# Fitting an antibody Fv to a methionine-rich face of pseudoazurin

A surface of methionines and leucines interspersed with polar groups poses a double problem: a binder has to cover flexible, greasy side chains without stranding the hydrogen-bonding groups beside them. Here that surface belonged to pseudoazurin, a copper-containing electron carrier, from Gammaproteobacteria. Nothing was measured: both the structures and the effects on binding came from computer predictions.

Target sequence: MKKLAYTLLFTFFTLSTLAEEHVVKMLNAGKEGMMVFEPAVLSIKKGDTVKFVATDVSHNSSSVEGMIPEGADPWVGALSQDIEVTLTKEGVYVYQCTPHNMMAMVGVIKVESSSNLTQVKQRAESYKKTFLMNQERLDNYLSTI

Starting Fv: VH: DVQLQESGPGLVKPSQSLSLTCTVTGYSISSDSVLNWIRQFPGNKLEWMGYIKSSGSTNYNPSLKSRISITRDTSKNQFFLQLNSVTTEDTATYYCAIAIDFLMYWGQGTLVTVSA VL: DIVLTQSPTIMSVSPGEKVTLTCSASSSVDVFFLYWYQQKPGSSPKVWIYSASNLESGVPARFSGSGSGTSYSLTISSMEAEDAASYFCLQISLESWTFGGGTKLELK

A model of the two together, with the target as the first chain:
């Protein structure tokens, strides 16, 4: 007497999670006024990528020295070119359009937590002295995180 | 609407100080703005003299920086020009102007004559 | 410091003629910080064109602005009597603001 045993093979499909890509436009004019990144305030997870898109020309994205988390890699984008940055350190990142800094063309990214926010706000007091116009813009962005 | 009005003496003696007041209505000077003094010489040449930002920080034309001071009183919505050690070369129409975003609003101007 | 040069100092133009006023900078200026002002006798200067090419509210459509870098122009497609005035260019920076010497536009 032969007993036929049917083995049911379960294939476990491991769902690989991909890092999410977030788009930030570099604009001459947007919701917050002239010389803006959109969205200007962005919250993401560790390992996500932010793509800065040169929707309008003559803009770049560069991290602001001393206004990113300890140990995070800085970035410096070329004018009128897209740049992608992958952010692996938790905390608050402030970045700027270098030629339009005096218009406060800046943005804020929070990667999971805001543990360095007090240090960023302290540095913002001296950094915003480089703004000619939109002098309150950065403080307003930082108040939302 | 934003309006600016210059006031002060129209005649100043050489070696004295020139003092002008700009009174602003229709906008709070503690709000985001750049507050300027500009002068126009006989012959129509315009010269930017300096600004004070809504934060209180100042910047001056290098040709004037040893003898100019720009200050403000936010409670009166006024800002001020002081130019020390004037000469006849400082005879001009003096304007105050406020920059809000990309827009600039000018006062009517006041003639200041420097003569003995 | 950036020097703005406007030539000629005086320009006489007949009604209906095209007018081009020039403003040359000693070094590159960002288009967003280049202004044109109109001034009539007895009045303060008025912003006419901002950010090199944008007309201020109430400015007639016959006016236009163009340029980039070190070379900028204001154009009137057809001269009218009310356009007779002095025109100044201005550049704005954090360190200093610089006016051109102006061009007086007269009706011939």
């Amino acid at each position: 007497m032969k007993k036929l045993a049917y083995t049911l093979l379960f294939t476990f499909f491991t769902l690989s999670t991909l890092a999410e890509e977030h788009v930030v436009k570099m604009l001459n004019a947007g919701k917050e006024g002239m010389m803006v990144f959109e969205p200007a305030v962005l919250s993401i997870k560790k390992g996500d990528t932010v793509k800065f898109v040169a929707t309008d020309v003559s803009h770049n994205s560069s991290s602001v020295e001393g206004m990113i988390p300890e140990g995070a890699d800085p970035w410096v984008g070329a004018l009128s070119q897209d740049i992608e940055v992958t952010l692996t350190k938790e905390g608050v990142y402030v970045y700027q359009c270098t030629p339009h800094n005096m218009m406060a063309m800046v943005g804020v990214i929070k990667v999971e937590s805001s543990s360095n926010l007090t240090q960023v706000k302290q540095r913002a007091e001296s950094y915003k002295k480089t703004f000619l116009m939109n002098q309150e813009r950065l403080d307003n962005y930082l108040s939302t995180i | 609407d934003v309006q600016l009005q210059e006031s002060g003496p129209g005649l100043v003696k050489p070696s004295q100080s020139l003092s002008l007041t700009c009174t602003v209505t229709g906008y709070s000077i503690s709000s985001d703005s750049v507050l300027n003094w500009i002068r126009q010489f006989p012959g129509n040449k315009l010269e930017w003299m300096g600004y004070i930002k809504s934060s209180g920080s100042t910047n001056y034309n290098p040709s004037l920086k040893s003898r100019i001071s720009i200050t403000r009183d936010t409670s009166k919505n006024q800002f001020f020009l002081q130019l020390n050690s004037v000469t006849t070369e400082d005879t001009a129409t003096y304007y105050c102007a406020i920059a809000i975003d990309f827009l600039m609003y000018w006062g009517q101007g006041t003639l200041v004559t420097v003569s003995a | 410091d950036i020097v703005l040069t406007q030539s000629p100092t005086i320009m006489s133009v007949s009604p209906g003629e095209k007018v081009t006023l020039t403003c040359s900078a000693s070094s590159s200026v960002d288009v967003f910080f280049l202004y044109w002002y109109q001034q009539k006798p007895g009045s303060s200067p008025k912003v006419w064109i901002y950010s090199a090419s944008n007309l201020e509210s109430g400015v007639p459509a016959r006016f236009s602005g163009s340029g980039s870098g070190t070379s900028y122009s204001l154009t009137i497609s057809s001269m009218e009597a009310e356009d007779a005035a002095s025109y100044f260019c201005l550049q704005i920076s954090l360190e200093s603001w610089t006016f051109g010497g102006g061009t007086k536009l007269e009706l011939k």

Residues are numbered sequentially along each chain, not by an antibody scheme. Each step was made on the best design so far, called the reference, and compared with it.

## The L132–Q135 loop and CDR-L3

Step 1, heavy-chain Y51F, left predicted binding about the same. This CDR-H2 tyrosine rested against target L132, and phenylalanine did likewise. The hydroxyl therefore seemed to add little to an essentially nonpolar contact. The reference kept its tyrosine.

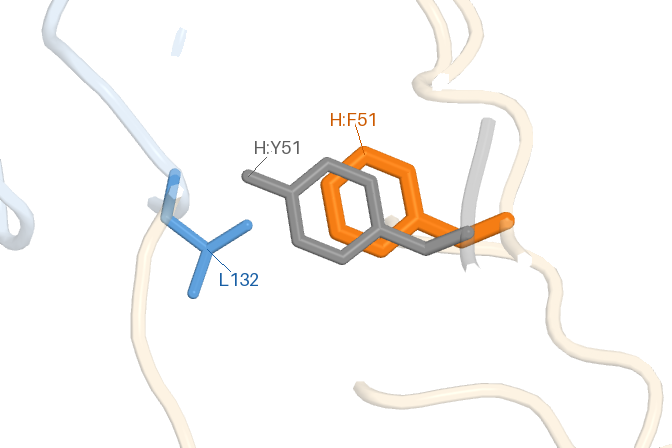
Heavy-chain Y51F beside target L132, with the old side chain in gray, the new one in orange and the target's residues in blue. Each close-up shows one of several predicted models, with close polar atoms joined by dashes; the text counts only contacts that most of the models share.

In step 2, light-chain S93R made no real difference to the modelled interface. The CDR-L3 serine only grazed target M102 and L132, and arginine grazed M102 alone. The long, charged side chain found no polar partner on the target and was not retained.

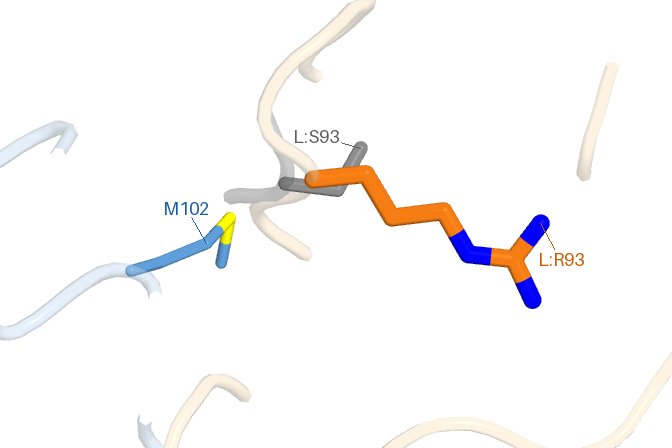
Light-chain S93R near target M102.

Step 3 tried heavy-chain S33T, and the modelled interaction was essentially unchanged. In CDR-H1, the serine's backbone had hydrogen-bonded to target Q135, whereas threonine made only faint contact with that residue. The bond was apparently dispensable, and the starting design remained the reference.

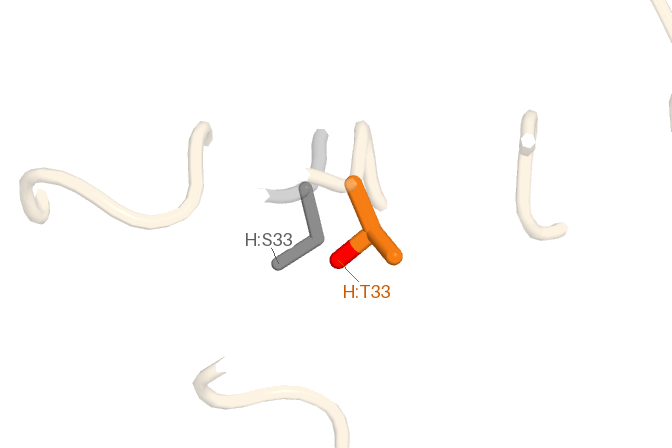
Heavy-chain S33T, with no target residue close enough to be drawn.

Step 4 combined heavy-chain S33G with light-chain S93G and gave a better predicted binder. Heavy-chain G33 had no consistent contact with the target, while light-chain G93 brushed M102 and L132 as serine had. Heavy-chain D32 lost its hydrogen bond to the backbone of target N134 and came close to the like charge of target E136.

These contacts did not explain the gain. Glycine permits backbone conformations that other residues disfavor, so a loop may have settled more comfortably, but neither edit was tested alone. Both entered the reference.

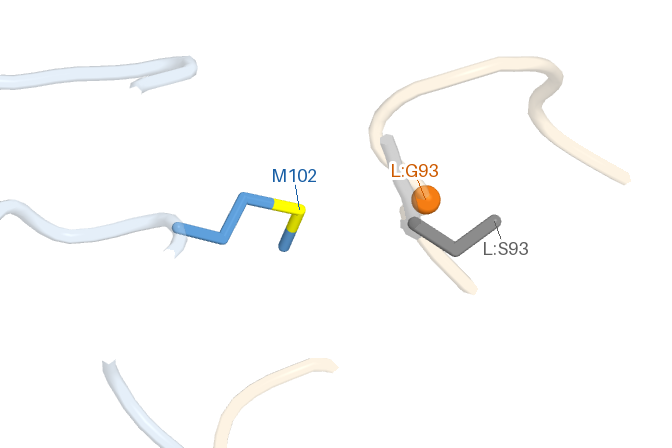
Light-chain S93G near target M102.

With heavy-chain A99Y in step 5, the modelled interface improved. The CDR-H3 alanine had scarcely reached target M133, but tyrosine lay against both L132 and M133. A broad ring suits leucine and methionine, and it probably buried surface that a methyl group had left uncovered.

Heavy-chain D32 also picked up contact with target M133, recovered its bond to the N134 backbone and no longer sat near E136, although heavy-chain S54 lost a hydrogen bond to Q135. The tyrosine was carried forward.

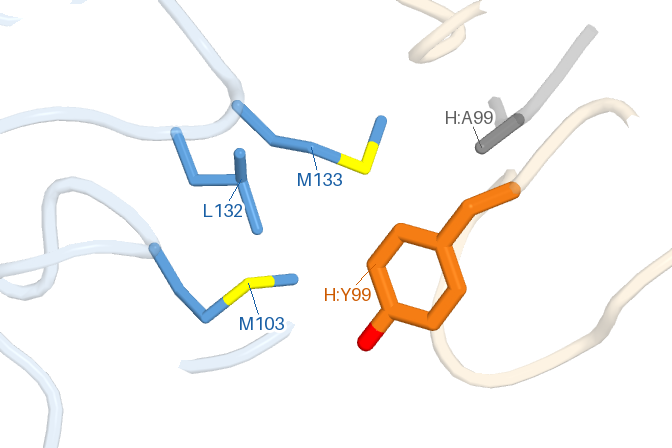
Heavy-chain A99Y with target M103, L132 and M133.

## The light-chain loops and CDR-H2

Light-chain L94A, step 6, was predicted to weaken binding. The CDR-L3 leucine had covered target T130 and L132, and alanine gave up both for a contact with M102. Heavy-chain S54 and S55 gained hydrogen bonds to target Q135, but these evidently did not make up for the lost nonpolar packing. Leucine stayed.

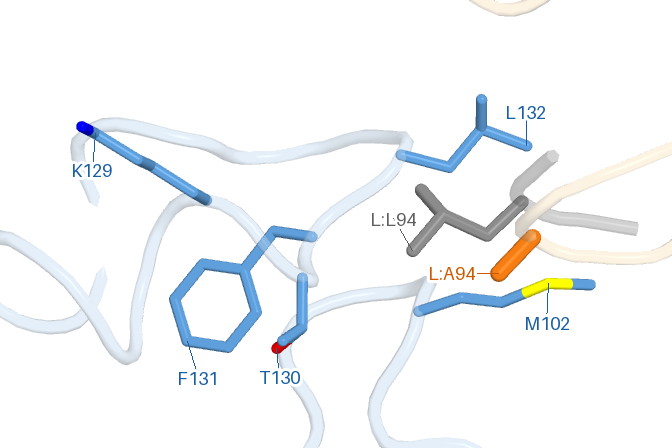
Light-chain L94A among target M102, K129, T130, F131 and L132.

Step 7, light-chain D30N, was predicted to strengthen binding. The CDR-L1 aspartate had hydrogen-bonded to target H100, while asparagine bonded to the backbone of P99 instead. An amide can donate a hydrogen bond to a backbone carbonyl, which a carboxylate cannot, and it costs less to remove from water. Either property could have helped.

The neighboring rings shifted too: light-chain F32 gained target P99 and left N28 and M35, and light-chain F33 lost contact with target H100. This design became the reference.

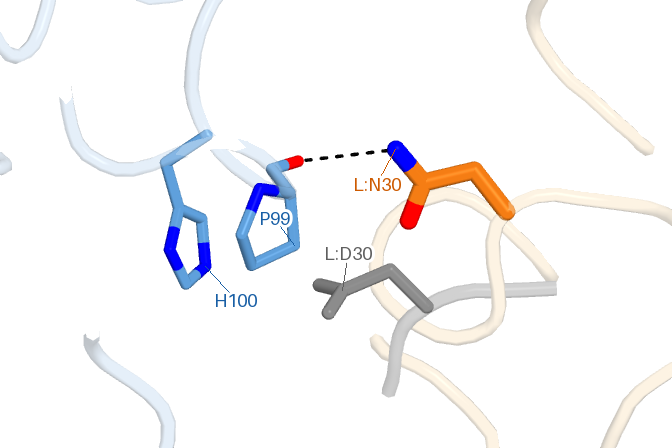
Light-chain D30N beside target P99 and H100.

Heavy-chain S55F in step 8 was predicted to bind about as tightly as the reference. The CDR-H2 serine had only skimmed target Q135, and phenylalanine lay across Q135 and E136. Meanwhile heavy-chain K53 traded its packing against target L132 and Q135 for a hydrogen bond to the L132 backbone. A ring probably gained little from covering such polar side chains, and the edit was dropped.

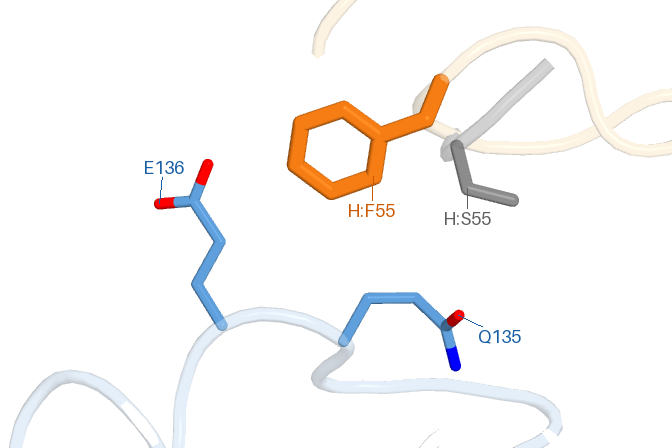
Heavy-chain S55F beside target Q135 and E136.

## The methionine patch and its flanks

The modelled interaction got weaker with heavy-chain D101L in step 9. Aspartate and leucine both sat against target M34, and heavy-chain Y99 even added a contact with M103. Leucine looked like the natural partner for methionine, and the contacts offered no reason for the loss. The aspartate, which was kept, may have helped to shape CDR-H3.

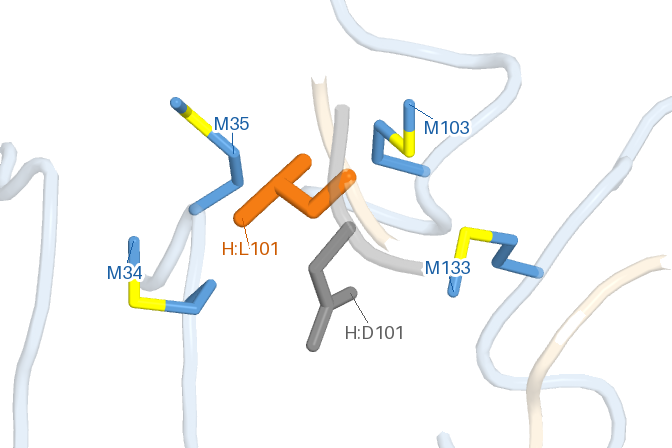
Heavy-chain D101L with target M34, M35, M103 and M133.

Step 10, heavy-chain F102S, produced a poorer predicted binder. This CDR-H3 phenylalanine had nestled against target M35 and M103, whereas serine made no lasting contact at all. Methionine's polarizable sulfur and flexible chain fit well against an aromatic face, and losing that fit was the likely cost. The ring remained in the reference.

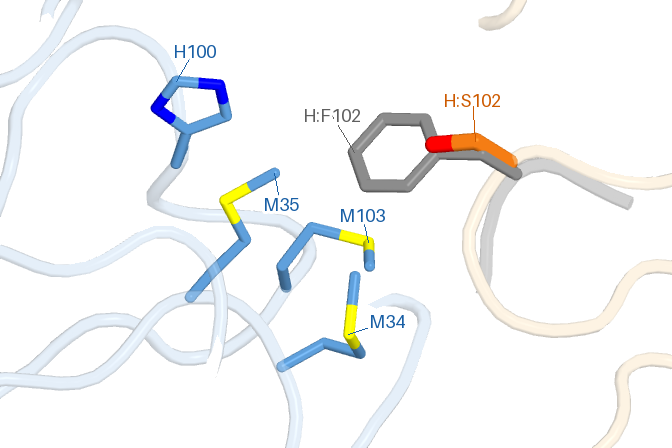
Heavy-chain F102S with target M34, M35, H100 and M103.

In step 11, light-chain F32D/L94F, the modelled interface deteriorated. The CDR-L1 phenylalanine had spanned target S58, L79, P99 and H100, but aspartate reached only H100, to which it hydrogen-bonded. At light-chain position 94, phenylalanine kept leucine's contact with target T130 and added M102.

Replacing a broad ring with a small charged group was a plausible cause, though crowding by the new phenylalanine could not be excluded. Neither edit was adopted.

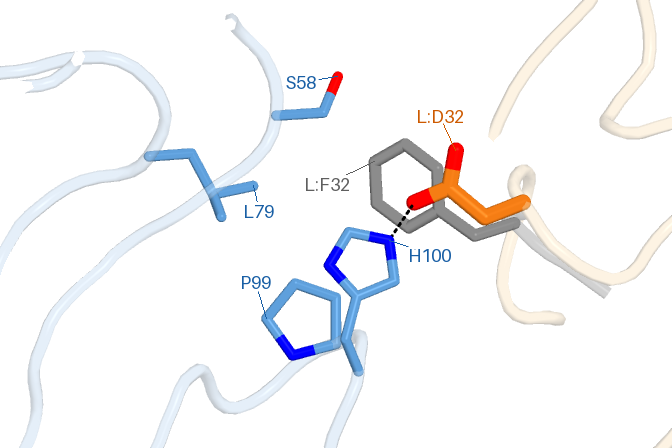
Light-chain F32D with target S58, L79, P99 and H100.

## Heavy-chain contacts from L132 to Q135

Step 12, heavy-chain D32Y/I100L, was predicted to bind far more weakly. The CDR-H1 aspartate had hydrogen-bonded to the backbone of target N134 and Q135. Tyrosine still touched M133 and N134 but made neither bond, and a regained bond from heavy-chain S54 to target Q135 did not compensate. At heavy-chain position 100, isoleucine and leucine both had only marginal contact with target M133.

A carboxylate is well suited to accepting bonds from consecutive backbone NH groups, so its removal was the more obvious suspect. However, the paired edit could also have disturbed CDR-H3. Both were discarded.

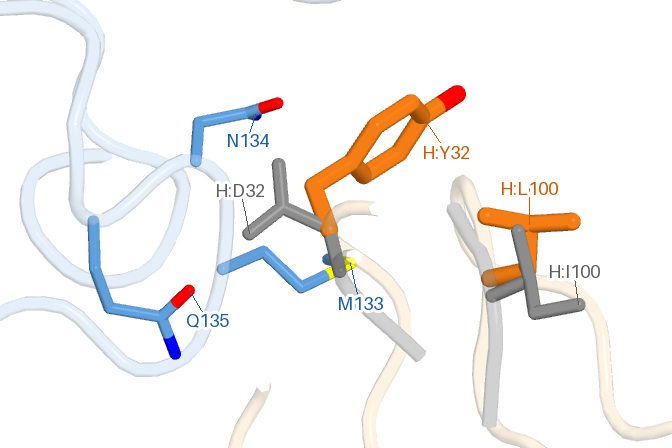
Heavy-chain D32Y/I100L with target M133, N134 and Q135.

Predicted binding held steady with heavy-chain Y99F in step 13. Phenylalanine covered target L132 and M133 just as tyrosine had, though heavy-chain D32 lost its contact with M133. This suggested that the benefit over alanine came from the ring and not the hydroxyl. The reference was unchanged.

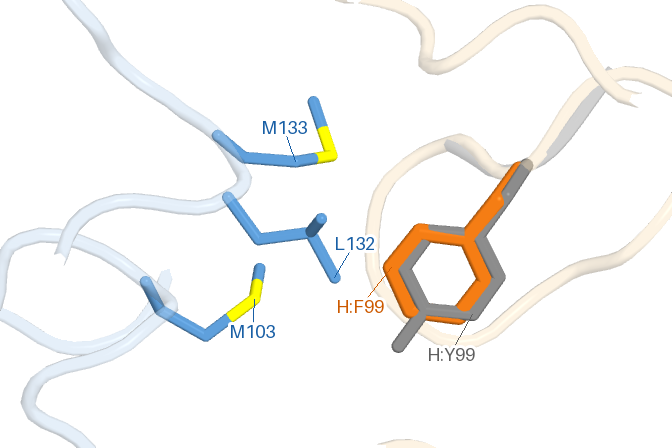
Heavy-chain Y99F with target M103, L132 and M133.

Step 14, heavy-chain Y51W, left the modelled interface no better and no worse. Tryptophan took over tyrosine's contact with target L132. Heavy-chain K53 gained hydrogen bonds to the L132 backbone and to Q135 while losing its packing on Q135, and heavy-chain D32 lost its packing on N134 and its bond to the Q135 backbone. These shifts may have cancelled out, and tyrosine stayed.

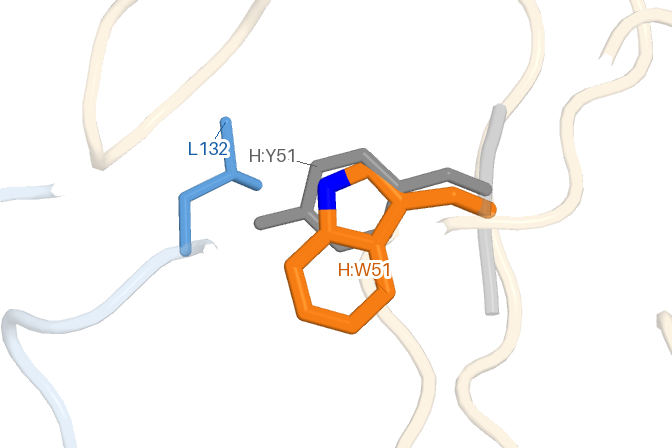
Heavy-chain Y51W beside target L132.

## What this surface wants

The best design was the one from step 7, carrying heavy-chain S33G/A99Y and light-chain D30N/S93G. It was a far better predicted binder than the starting Fv, and its interface was modelled with confidence.

Final Fv: VH: DVQLQESGPGLVKPSQSLSLTCTVTGYSISSDGVLNWIRQFPGNKLEWMGYIKSSGSTNYNPSLKSRISITRDTSKNQFFLQLNSVTTEDTATYYCAIYIDFLMYWGQGTLVTVSA VL: DIVLTQSPTIMSVSPGEKVTLTCSASSSVNVFFLYWYQQKPGSSPKVWIYSASNLESGVPARFSGSGSGTSYSLTISSMEAEDAASYFCLQIGLESWTFGGGTKLELK

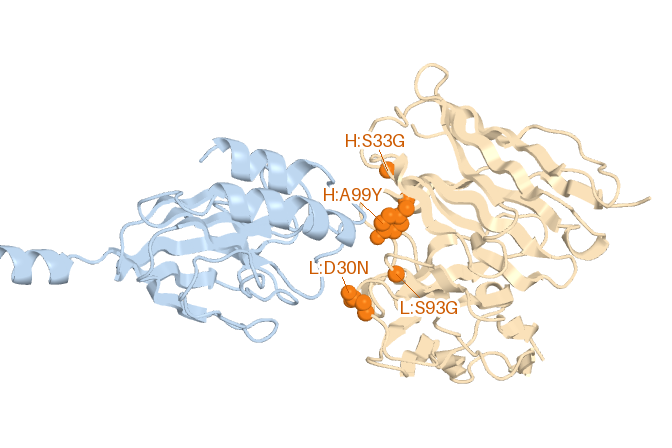
The whole final complex, with the target in pale blue, the binder in pale orange and the side chains that differ from the start as orange spheres.

The predictions favored aromatic cover for the target's nonpolar residues: heavy-chain Y99 or F99 over L132 and M133, and heavy-chain F102 over M35 and M103. At heavy-chain position 51, also against L132, all three aromatics tried served equally. Light-chain position 94 did better with leucine than alanine beside target T130. Light-chain F32, across target L79, P99 and H100, also looked worth keeping, though it was only changed in a pair.

Among polar contacts, the predictions favored those to the target's backbone: asparagine at light-chain position 30 for P99 and, with the same caveat about pairing, aspartate at heavy-chain position 32 for N134 and Q135. Glycines at heavy-chain 33 and light-chain 93 were favored together.

They argued against shrinking the nonpolar contact residues, and against swapping heavy-chain D101 for leucine merely because it faced a methionine. Extra bulk at the margins, whether arginine at light-chain 93 or phenylalanine at heavy-chain 55, brought no predicted benefit.